# Antibody Fv designs against antibiotic biosynthesis monooxygenase

The target was antibiotic biosynthesis monooxygenase from Actinomycetes.

Target sequence: MSVCVAILRAKPEHAGEVEATLRDIAAVTRDEEGAVAFVLHRQGPDTFIIYEKYVDDAAREAHFAMPYVSGFVARFGELLVAEPQIEFAEELAGFTR

Starting heavy chain (HC) and light chain (LC), each numbered sequentially: VH: QVQLQESGPGLVKPSETLSLTCTVSGFTDKYAVLHWVRQAPGKGLEWLGVILRIGPRAYNTPFTSRLTISVDTSKNQFSLKLSSVTAADTAVYYCARLDSSGTYHWGQGTLVTVSS VL: EIVLTQSPDFQSVTPKEKVTITCRASQSVRTQLHWYQQKPDQSPKLLIKHGSTLISGIPSRFSGSGSGTDFTLTINSLEAEDAATYYCQQDYSKGVTFGQGTKLEIK

Computed backbone of the complex, before any changes:
């Protein structure tokens, strides 16, 4: 399993659009064969944390490259106060209900 | 203005590897998104794959075993390699850049013929 | 894979008439559907993005409508220069797909 944790800090004037876009990405990601989890969190009004899990690194790379994600990535400079923090990890243990 | 130029050999022999480049000039964007699309003579458009300048890439399912898309950020060049080609791979090959407004900008395309 | 089916495949039309081309998706693409015009030996030219947004420099006789699975490209008063093949394209999910094309010819 390939894990991704992303932290996005929206410009205040764009926070609503960033949230709406991330909600749409979450909905589309549900239909990706290699996507296991995509969980959108908000930390304060302008900060979003996304926990993502994919069957392997190739599935994760494909997710980032899909047009509904890459179209958002192309707008990071416009929408965010700084480059997002994106961390990759291997899943070792855990559960969900 | 940002310009897209495909280049590569016009003729490739069967079973060999087709190699193309797309050079993006006039602007360098860290988050650039580039697609490869082809069109066989008299046929419709077929998506091959996409790559972000920052690295992530995805391929159309029929091509996953034969296709490699890559980027050389120092040259602002995007590359396509398609292995084990046959006559069915004869097509005009396009690169297309997706900008931040959701608009696609296409190169003029390059014809590749697979023939003995 | 999301299949886009265009209708009609071919149409011979008289100048100044209204032309309607449809694109039906096998599942919802929301508004992520785009329309292209392609003339012989030329690259595809983007006309409409996101279902209905007209691209800068494209004549206002072109318009797009629809969302979800059913989309329409309309040419309100056909000009001779509009003879071309038209494609729809989705980039919502499962990669990018194109419709099979609609060829318009002038009578």
């Amino acid at each position: 399993m390939s894990v991704c944790v992303a932290i996005l800090r929206a410009k205040p004037e764009h926070a609503g659009e960033v949230e709406a876009t991330l909600r749409d990405i979450a909905a589309v990601t549900r239909d990706e064969e290699g996507a296991v989890a995509f969980v959108l969190h908000r930390q304060g009004p302008d900060t979003f944390i996304i926990y993502e899990k994919y069957v392997d690194d190739a599935a994760r790379e494909a997710h980032f490259a899909m047009p509904y994600v890459s179209g958002f990535v192309a707008r990071f400079g416009e929408l965010l106060v700084a480059e997002p923090q994106i961390e990759f990890a291997e899943e070792l243990a855990g559960f969900t209900r | 203005q940002v310009q897209l130029q495909e280049s590569g050999p016009g003729l490739v022999k069967p079973s060999e590897t087709l190699s193309l480049t797309c050079t993006v000039s006039g602007f360098t964007d860290k988050y650039a998104v580039l697609h490869w699309v082809r069109q066989a003579p008299g046929k419709g458009l077929e998506w091959l794959g996409v790559i972000l300048r920052i690295g992530p890439r995805a391929y159309n399912t029929p091509f996953t075993s034969r296709l490699t898309i890559s980027v050389d950020t120092s040259k602002n060049q995007f590359s396509l390699k398609l292995s084990s080609v046959t006559a069915a791979d004869t097509a005009v090959y396009y690169c297309a850049r997706l900008d931040s407004s959701g608009t696609y900008h296409w190169g003029q395309g390059t014809l590749v013929t697979v023939s003995s | 894979e999301i299949v886009l089916t265009q209708s009609p495949d071919f149409q011979s039309v008289t100048p100044k008439e209204k032309v309607t081309i449809t694109c039906r998706a096998s599942q919802s693409v929301r508004t992520q559907l785009h329309w292209y015009q392609q003339k012989p030996d030329q690259s595809p030219k983007l006309l409409i993005k996101h279902g209905s947004t007209l691209i800068s420099g494209i004549p206002s006789r072109f318009s797009g409508s629809g969302s979800g699975t059913d989309f329409t490209l309309t040419i309100n008063s056909l000009e001779a220069e509009d003879a071309a093949t038209y494609y729809c394209q989705q980039d919502y999910s499962k990669g990018v797909t194109f419709g099979q094309g609609t060829k318009l010819e002038i009578k």

All structures and outcomes here were computed, with a prediction rather than an experiment settling each comparison.

## CDR-L3 and CDR-H1

The first design changed G to H at LC position 95, where glycine had grazed target M66. Predicted affinity rose, and this became the current lead. Histidine only brushed target P67, so the benefit may have been indirect. HC V33, P56 and L98 gained packing on target A74, A65 and G71, respectively, although HC Y31, HC V50 and LC D91 gave up some contact.

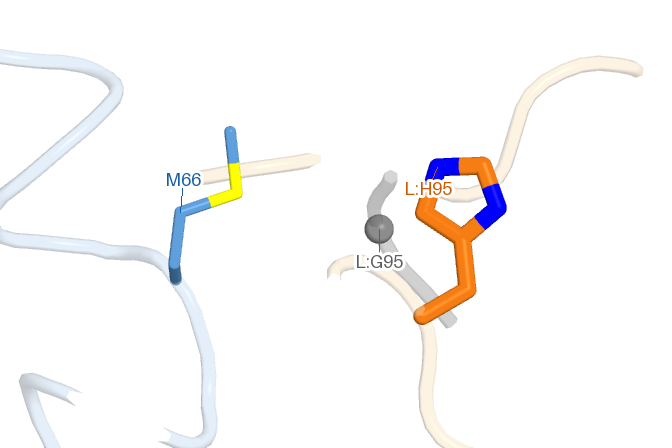
G to H at LC position 95, with the old side chain in gray, the new one in orange and target M66 in blue. Throughout, dashed lines are the polar contacts of just the one model drawn; the description keeps to bonds found in a majority of the models.

Next came S to W at LC position 93, a serine in faint contact with target P67 and Y68. The predicted effect was neutral, and the lead stayed. Tryptophan reached target V28, D31, E32 and Y68, but lost HC packing on target A65 and G71 may have offset that gain.

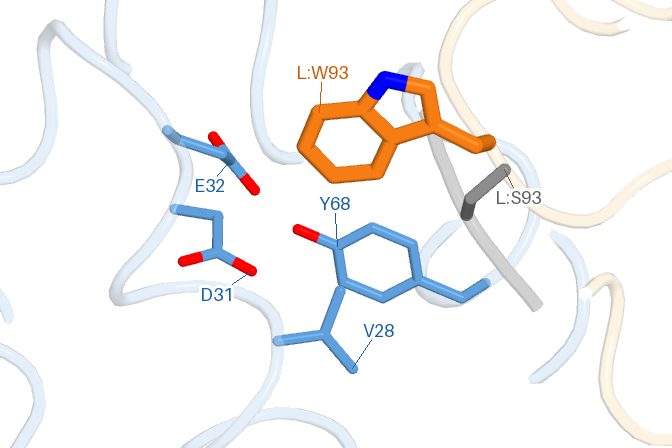
S to W at LC position 93, with target V28, D31, E32 and Y68.

Y to L at HC position 31 replaced a tyrosine that lay against target V73, F76 and E83 and hydrogen-bonded to E83. Predicted affinity fell, so tyrosine was retained. Leucine found no steady contact, and neighboring HC K30 stopped packing on target E83. In this pose, leucine probably could not cover the surface that the ring had spanned.

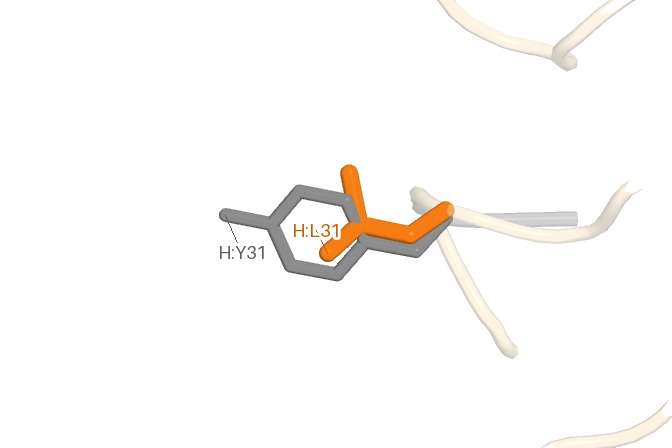
Y to L at HC position 31, with the old binder overlaid on the new pose and no target residue near enough to draw.

## CDR-H2, CDR-H1 and the light-chain loops

One design paired P to G at HC position 56 with K to Y at LC position 94. Proline had rested on target F64 and A65, while lysine had touched target E32 and M66 and hydrogen-bonded to the backbone of target D31. The predicted effect was strongly negative, and neither mutation was kept. Glycine only skimmed target E61 and F64, and tyrosine met target A65 and M66 without the hydrogen bond. LC R30 also lost its salt bridge to target D24. Missing polar contacts and a looser loop could both have contributed.

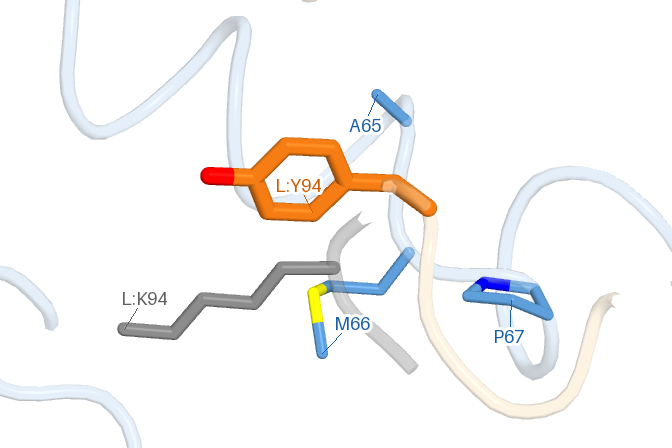
K to Y at LC position 94, with target A65, M66 and P67 and the old binder overlaid on the new pose.

Another combined A to L at HC position 58, which sat against target A65, with K to I at LC position 94, the lysine contacting target D31, E32 and M66. Predicted affinity fell steeply, and the pair was dropped. Leucine touched target A65 and M66, and isoleucine touched M66. The added hydrophobic contact apparently did not replace the bond to target D31, though the cost could not be divided between the mutations.

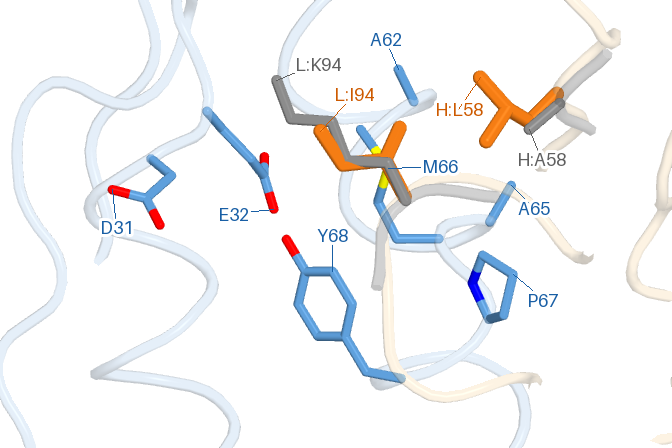
K to I at LC position 94 and A to L at HC position 58, with target residues including D31, E32, A65 and M66.

Y to G at HC position 31 came with D to E at LC position 91. Tyrosine had covered target V73, F76 and E83, whereas aspartate had scarcely reached target P67 and Y68. Predicted affinity held about level, leaving the lead in place. The pose shifted, glutamate packed against target P67, and HC K30 traded its salt bridge with target E83 for contact with target F76, G77 and A82. This rearrangement may have compensated for the missing ring.

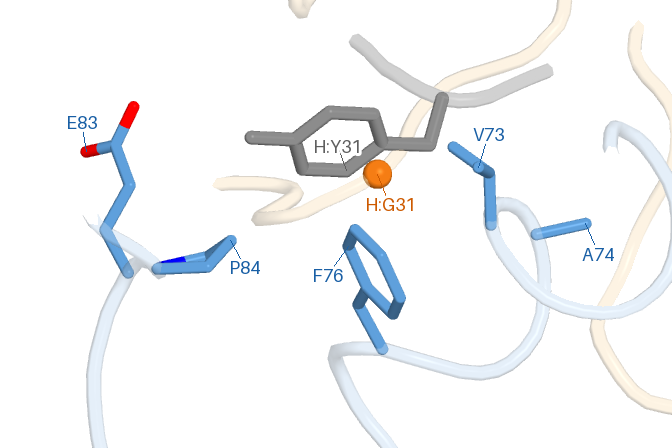
Y to G at HC position 31, with target V73, A74, F76, E83 and P84.

A to S at HC position 58 added a hydroxyl to the residue touching target A65. The predicted effect was negligible, and alanine stayed. Serine kept the same contact, suggesting that either small side chain fitted.

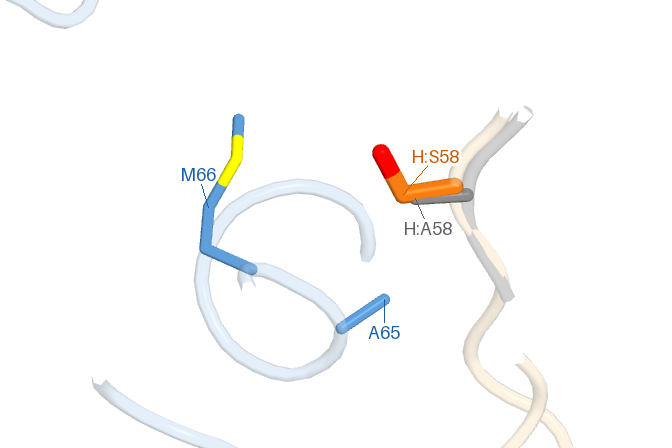
A to S at HC position 58, with target A65 and M66.

V to Q at HC position 33 was combined with L to V at HC position 52. The original valine had contacted target S70 and A74, and the leucine target A65, S70 and V73. Predicted affinity fell far below that of the current lead, and both were discarded. The model gave no reliable pose, so contacts could not explain the result. A longer polar residue and a shorter hydrophobic one may have fitted this helical surface poorly.

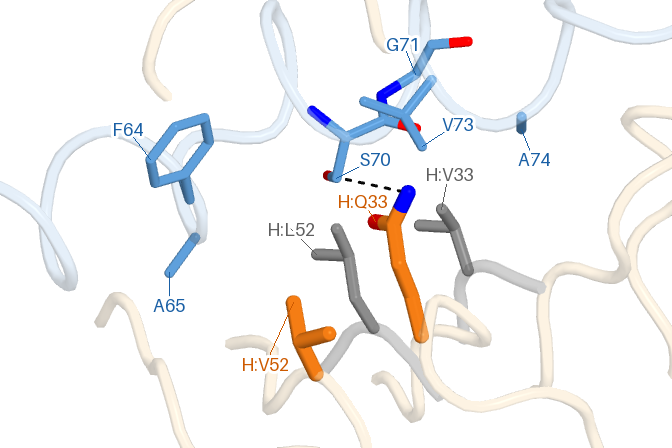
L to V at HC position 52 and V to Q at HC position 33, with target residues including A65, S70, V73 and A74.

Y to W at HC position 31 accompanied R to K at LC position 30. Tyrosine had contacted target V73, F76 and E83, and arginine had packed and formed a salt bridge with target D24. The predicted effect was positive, and both mutations entered the current lead. Tryptophan lost the hydrogen bond to target E83 but extended the packing to P84, while lysine preserved the salt bridge. HC S101 gained a backbone hydrogen bond with target E78. The larger ring was a plausible cause, but neither mutation was tested alone.

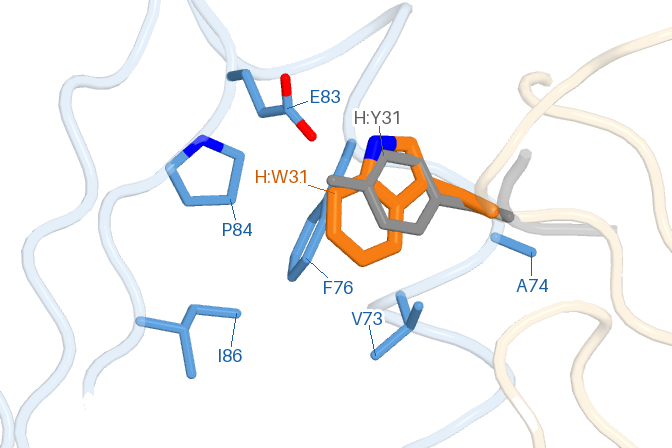
Y to W at HC position 31, with target V73, A74, F76, E83, P84 and I86.

P to A at HC position 56 replaced a proline that now touched target E61, F64 and A65. Predicted affinity hardly moved, and proline was retained. Alanine still met target E61 and A65, so the proline ring seemed dispensable.

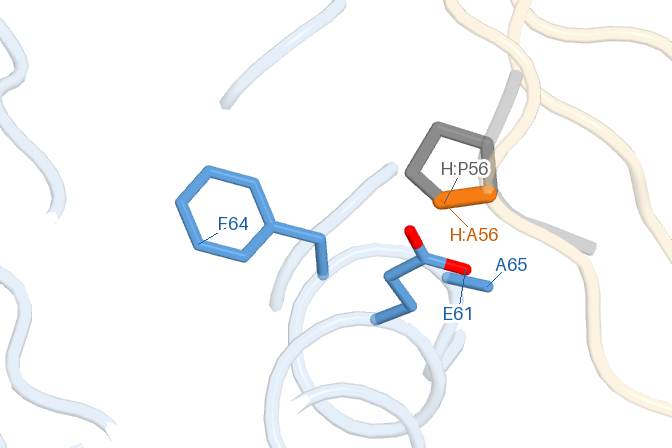
P to A at HC position 56, with target E61, F64 and A65.

K to I at LC position 94 was then made alone, removing the lysine that bonded to the target D31 backbone and lay against target M66. Predicted affinity fell sharply, and lysine stayed. Isoleucine contacted target M66 and Y68, but its side chain could not donate a hydrogen bond. HC S100 and S101 also lost their backbone bonds with target R75 and E78. Together with the earlier replacements, this suggested that the lysine's polar tip mattered more than extra hydrophobic contact.

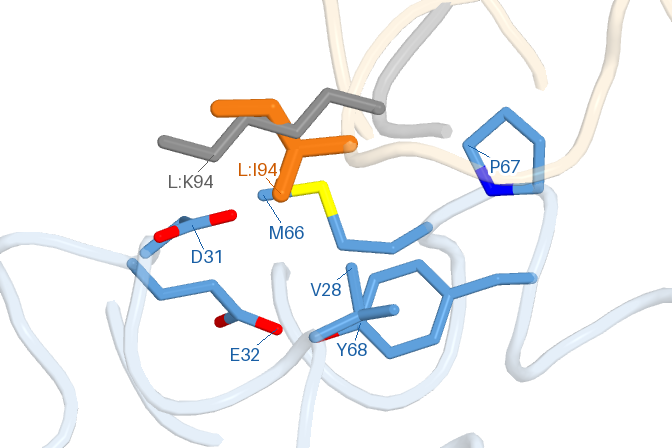
K to I at LC position 94, with target residues including D31, E32, M66 and Y68.

## CDR-H3, CDR-L3 and the edge of CDR-H2

S to D at HC position 100 altered a residue that made a backbone hydrogen bond with target R75. The predicted effect was neutral, and the mutation was not carried forward. Aspartate lay against target E78, which lost its bond with HC S101. No salt bridge to target R75 appeared, perhaps explaining why the charge brought no benefit.

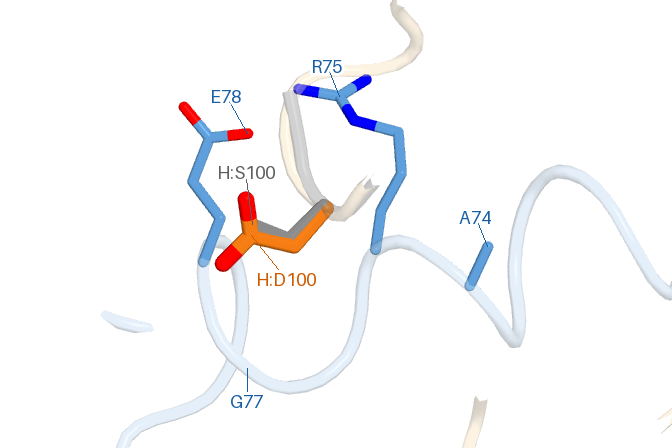
S to D at HC position 100, with target A74, R75, G77 and E78.

Y to F at LC position 92 took the hydroxyl off a ring resting on target V28. Predicted affinity rose, making this design the current lead. Phenylalanine touched target D24 and Y68 as well as V28. The less polar ring probably settled more closely among them.

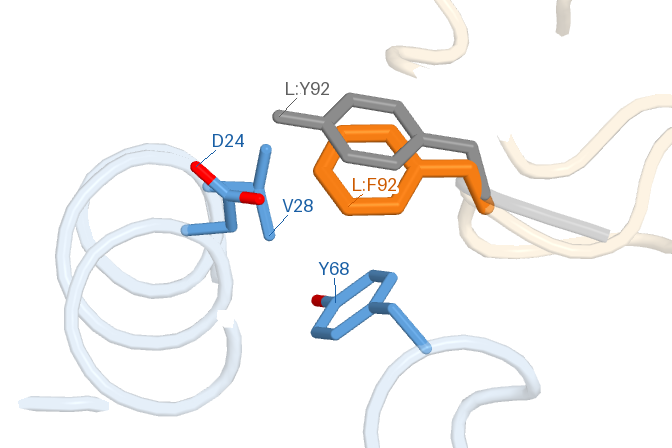
Y to F at LC position 92, with target D24, V28 and Y68.

S to E at HC position 100 was paired with G to M at HC position 102. Serine had made the backbone bond with target R75, which glycine only grazed. The predicted effect was strongly negative, and the lead was unchanged. Glutamate lost that bond and made only glancing contacts. Methionine reached target G71, while HC L98 lost its hold on target G71 and A74, suggesting that added bulk had displaced the leucine.

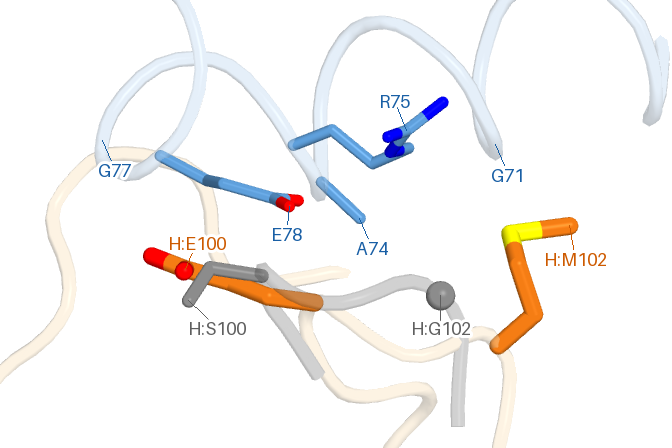
S to E at HC position 100 and G to M at HC position 102, with target G71, A74, R75, G77 and E78.

L to V at HC position 98 came with G to D at HC position 102. Leucine had covered target G71 and A74, and glycine had brushed target R75. A large fall in predicted affinity ruled the pair out. Aspartate formed a salt bridge with target R75, but the shorter valine kept only target A74. LC F92 also lost contact with target Y68, and LC K94 its bond to target D31. The new charge pair apparently could not repay those losses.

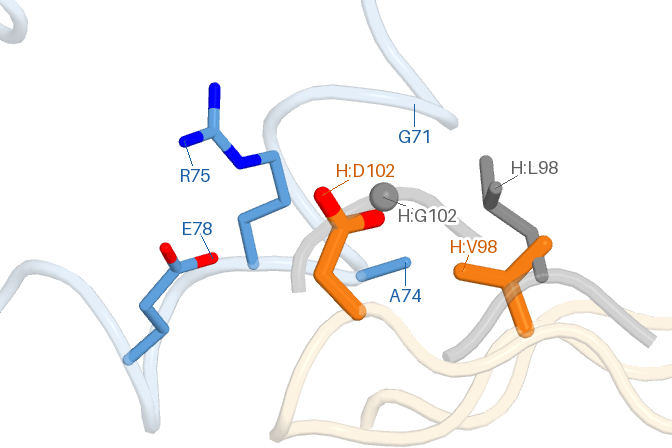
L to V at HC position 98 and G to D at HC position 102, with target G71, A74, R75 and E78.

R to W at HC position 57 replaced an arginine in marginal contact with target A65. The predicted effect was negative, and arginine was kept. Tryptophan only skimmed target A62 and A65, so the contacts left the decline unexplained.

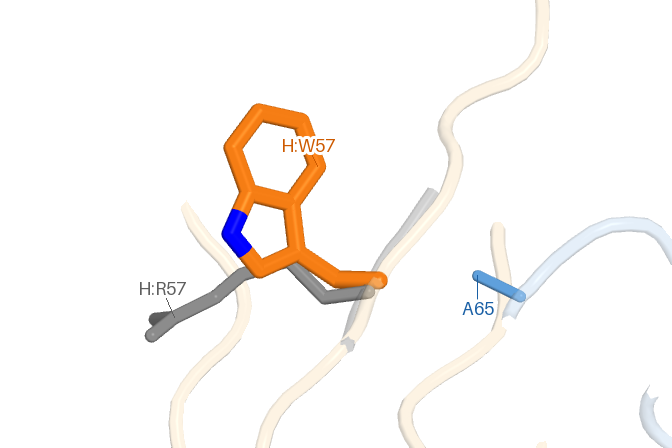
R to W at HC position 57, with target A65.

## The whole interface

The best design carried Y to W at HC position 31, R to K at LC position 30, Y to F at LC position 92 and G to H at LC position 95. Its predicted affinity was far above that of the start, and its interface was modelled with confidence.

Final sequences: VH: QVQLQESGPGLVKPSETLSLTCTVSGFTDKWAVLHWVRQAPGKGLEWLGVILRIGPRAYNTPFTSRLTISVDTSKNQFSLKLSSVTAADTAVYYCARLDSSGTYHWGQGTLVTVSS VL: EIVLTQSPDFQSVTPKEKVTITCRASQSVKTQLHWYQQKPDQSPKLLIKHGSTLISGIPSRFSGSGSGTDFTLTINSLEAEDAATYYCQQDFSKHVTFGQGTKLEIK

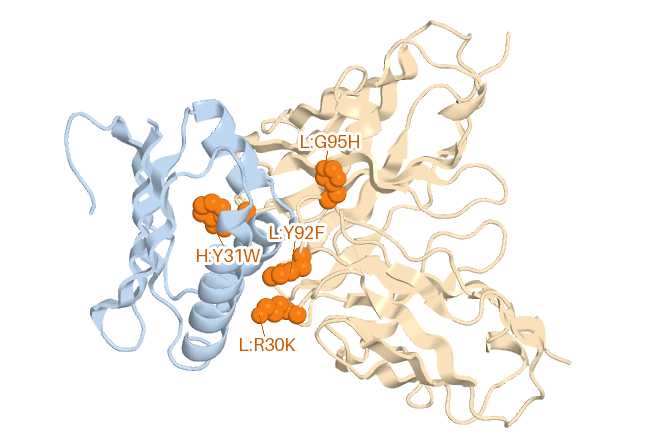
The final complex, with the target in pale blue, the binder in pale orange and the side chains that differ from the start as orange spheres.

The predictions favored a binder with tryptophan at HC 31 over target V73, F76, E83 and P84, and phenylalanine at LC 92 against target D24, V28 and Y68. They favored lysine at LC 94, bonded to the target D31 backbone, and histidine at LC 95 despite its faint contact. Lysines at HC 30 and LC 30 supplied salt bridges to target E83 and D24, respectively. Hydrophobic HC V33, L52 and L98 covered the target's helical surface from A65 to A74, while HC 56 accepted proline or alanine and HC 58 alanine or serine.

The predictions disfavored replacing LC K94, or placing leucine at HC 31 or tryptophan at HC 57. On the evidence of paired mutations only, they also argued against shortening HC L52 or L98, making HC V33 polar, or enlarging HC G102. New packing or a new salt bridge often brought no predicted gain when established contacts were lost with it.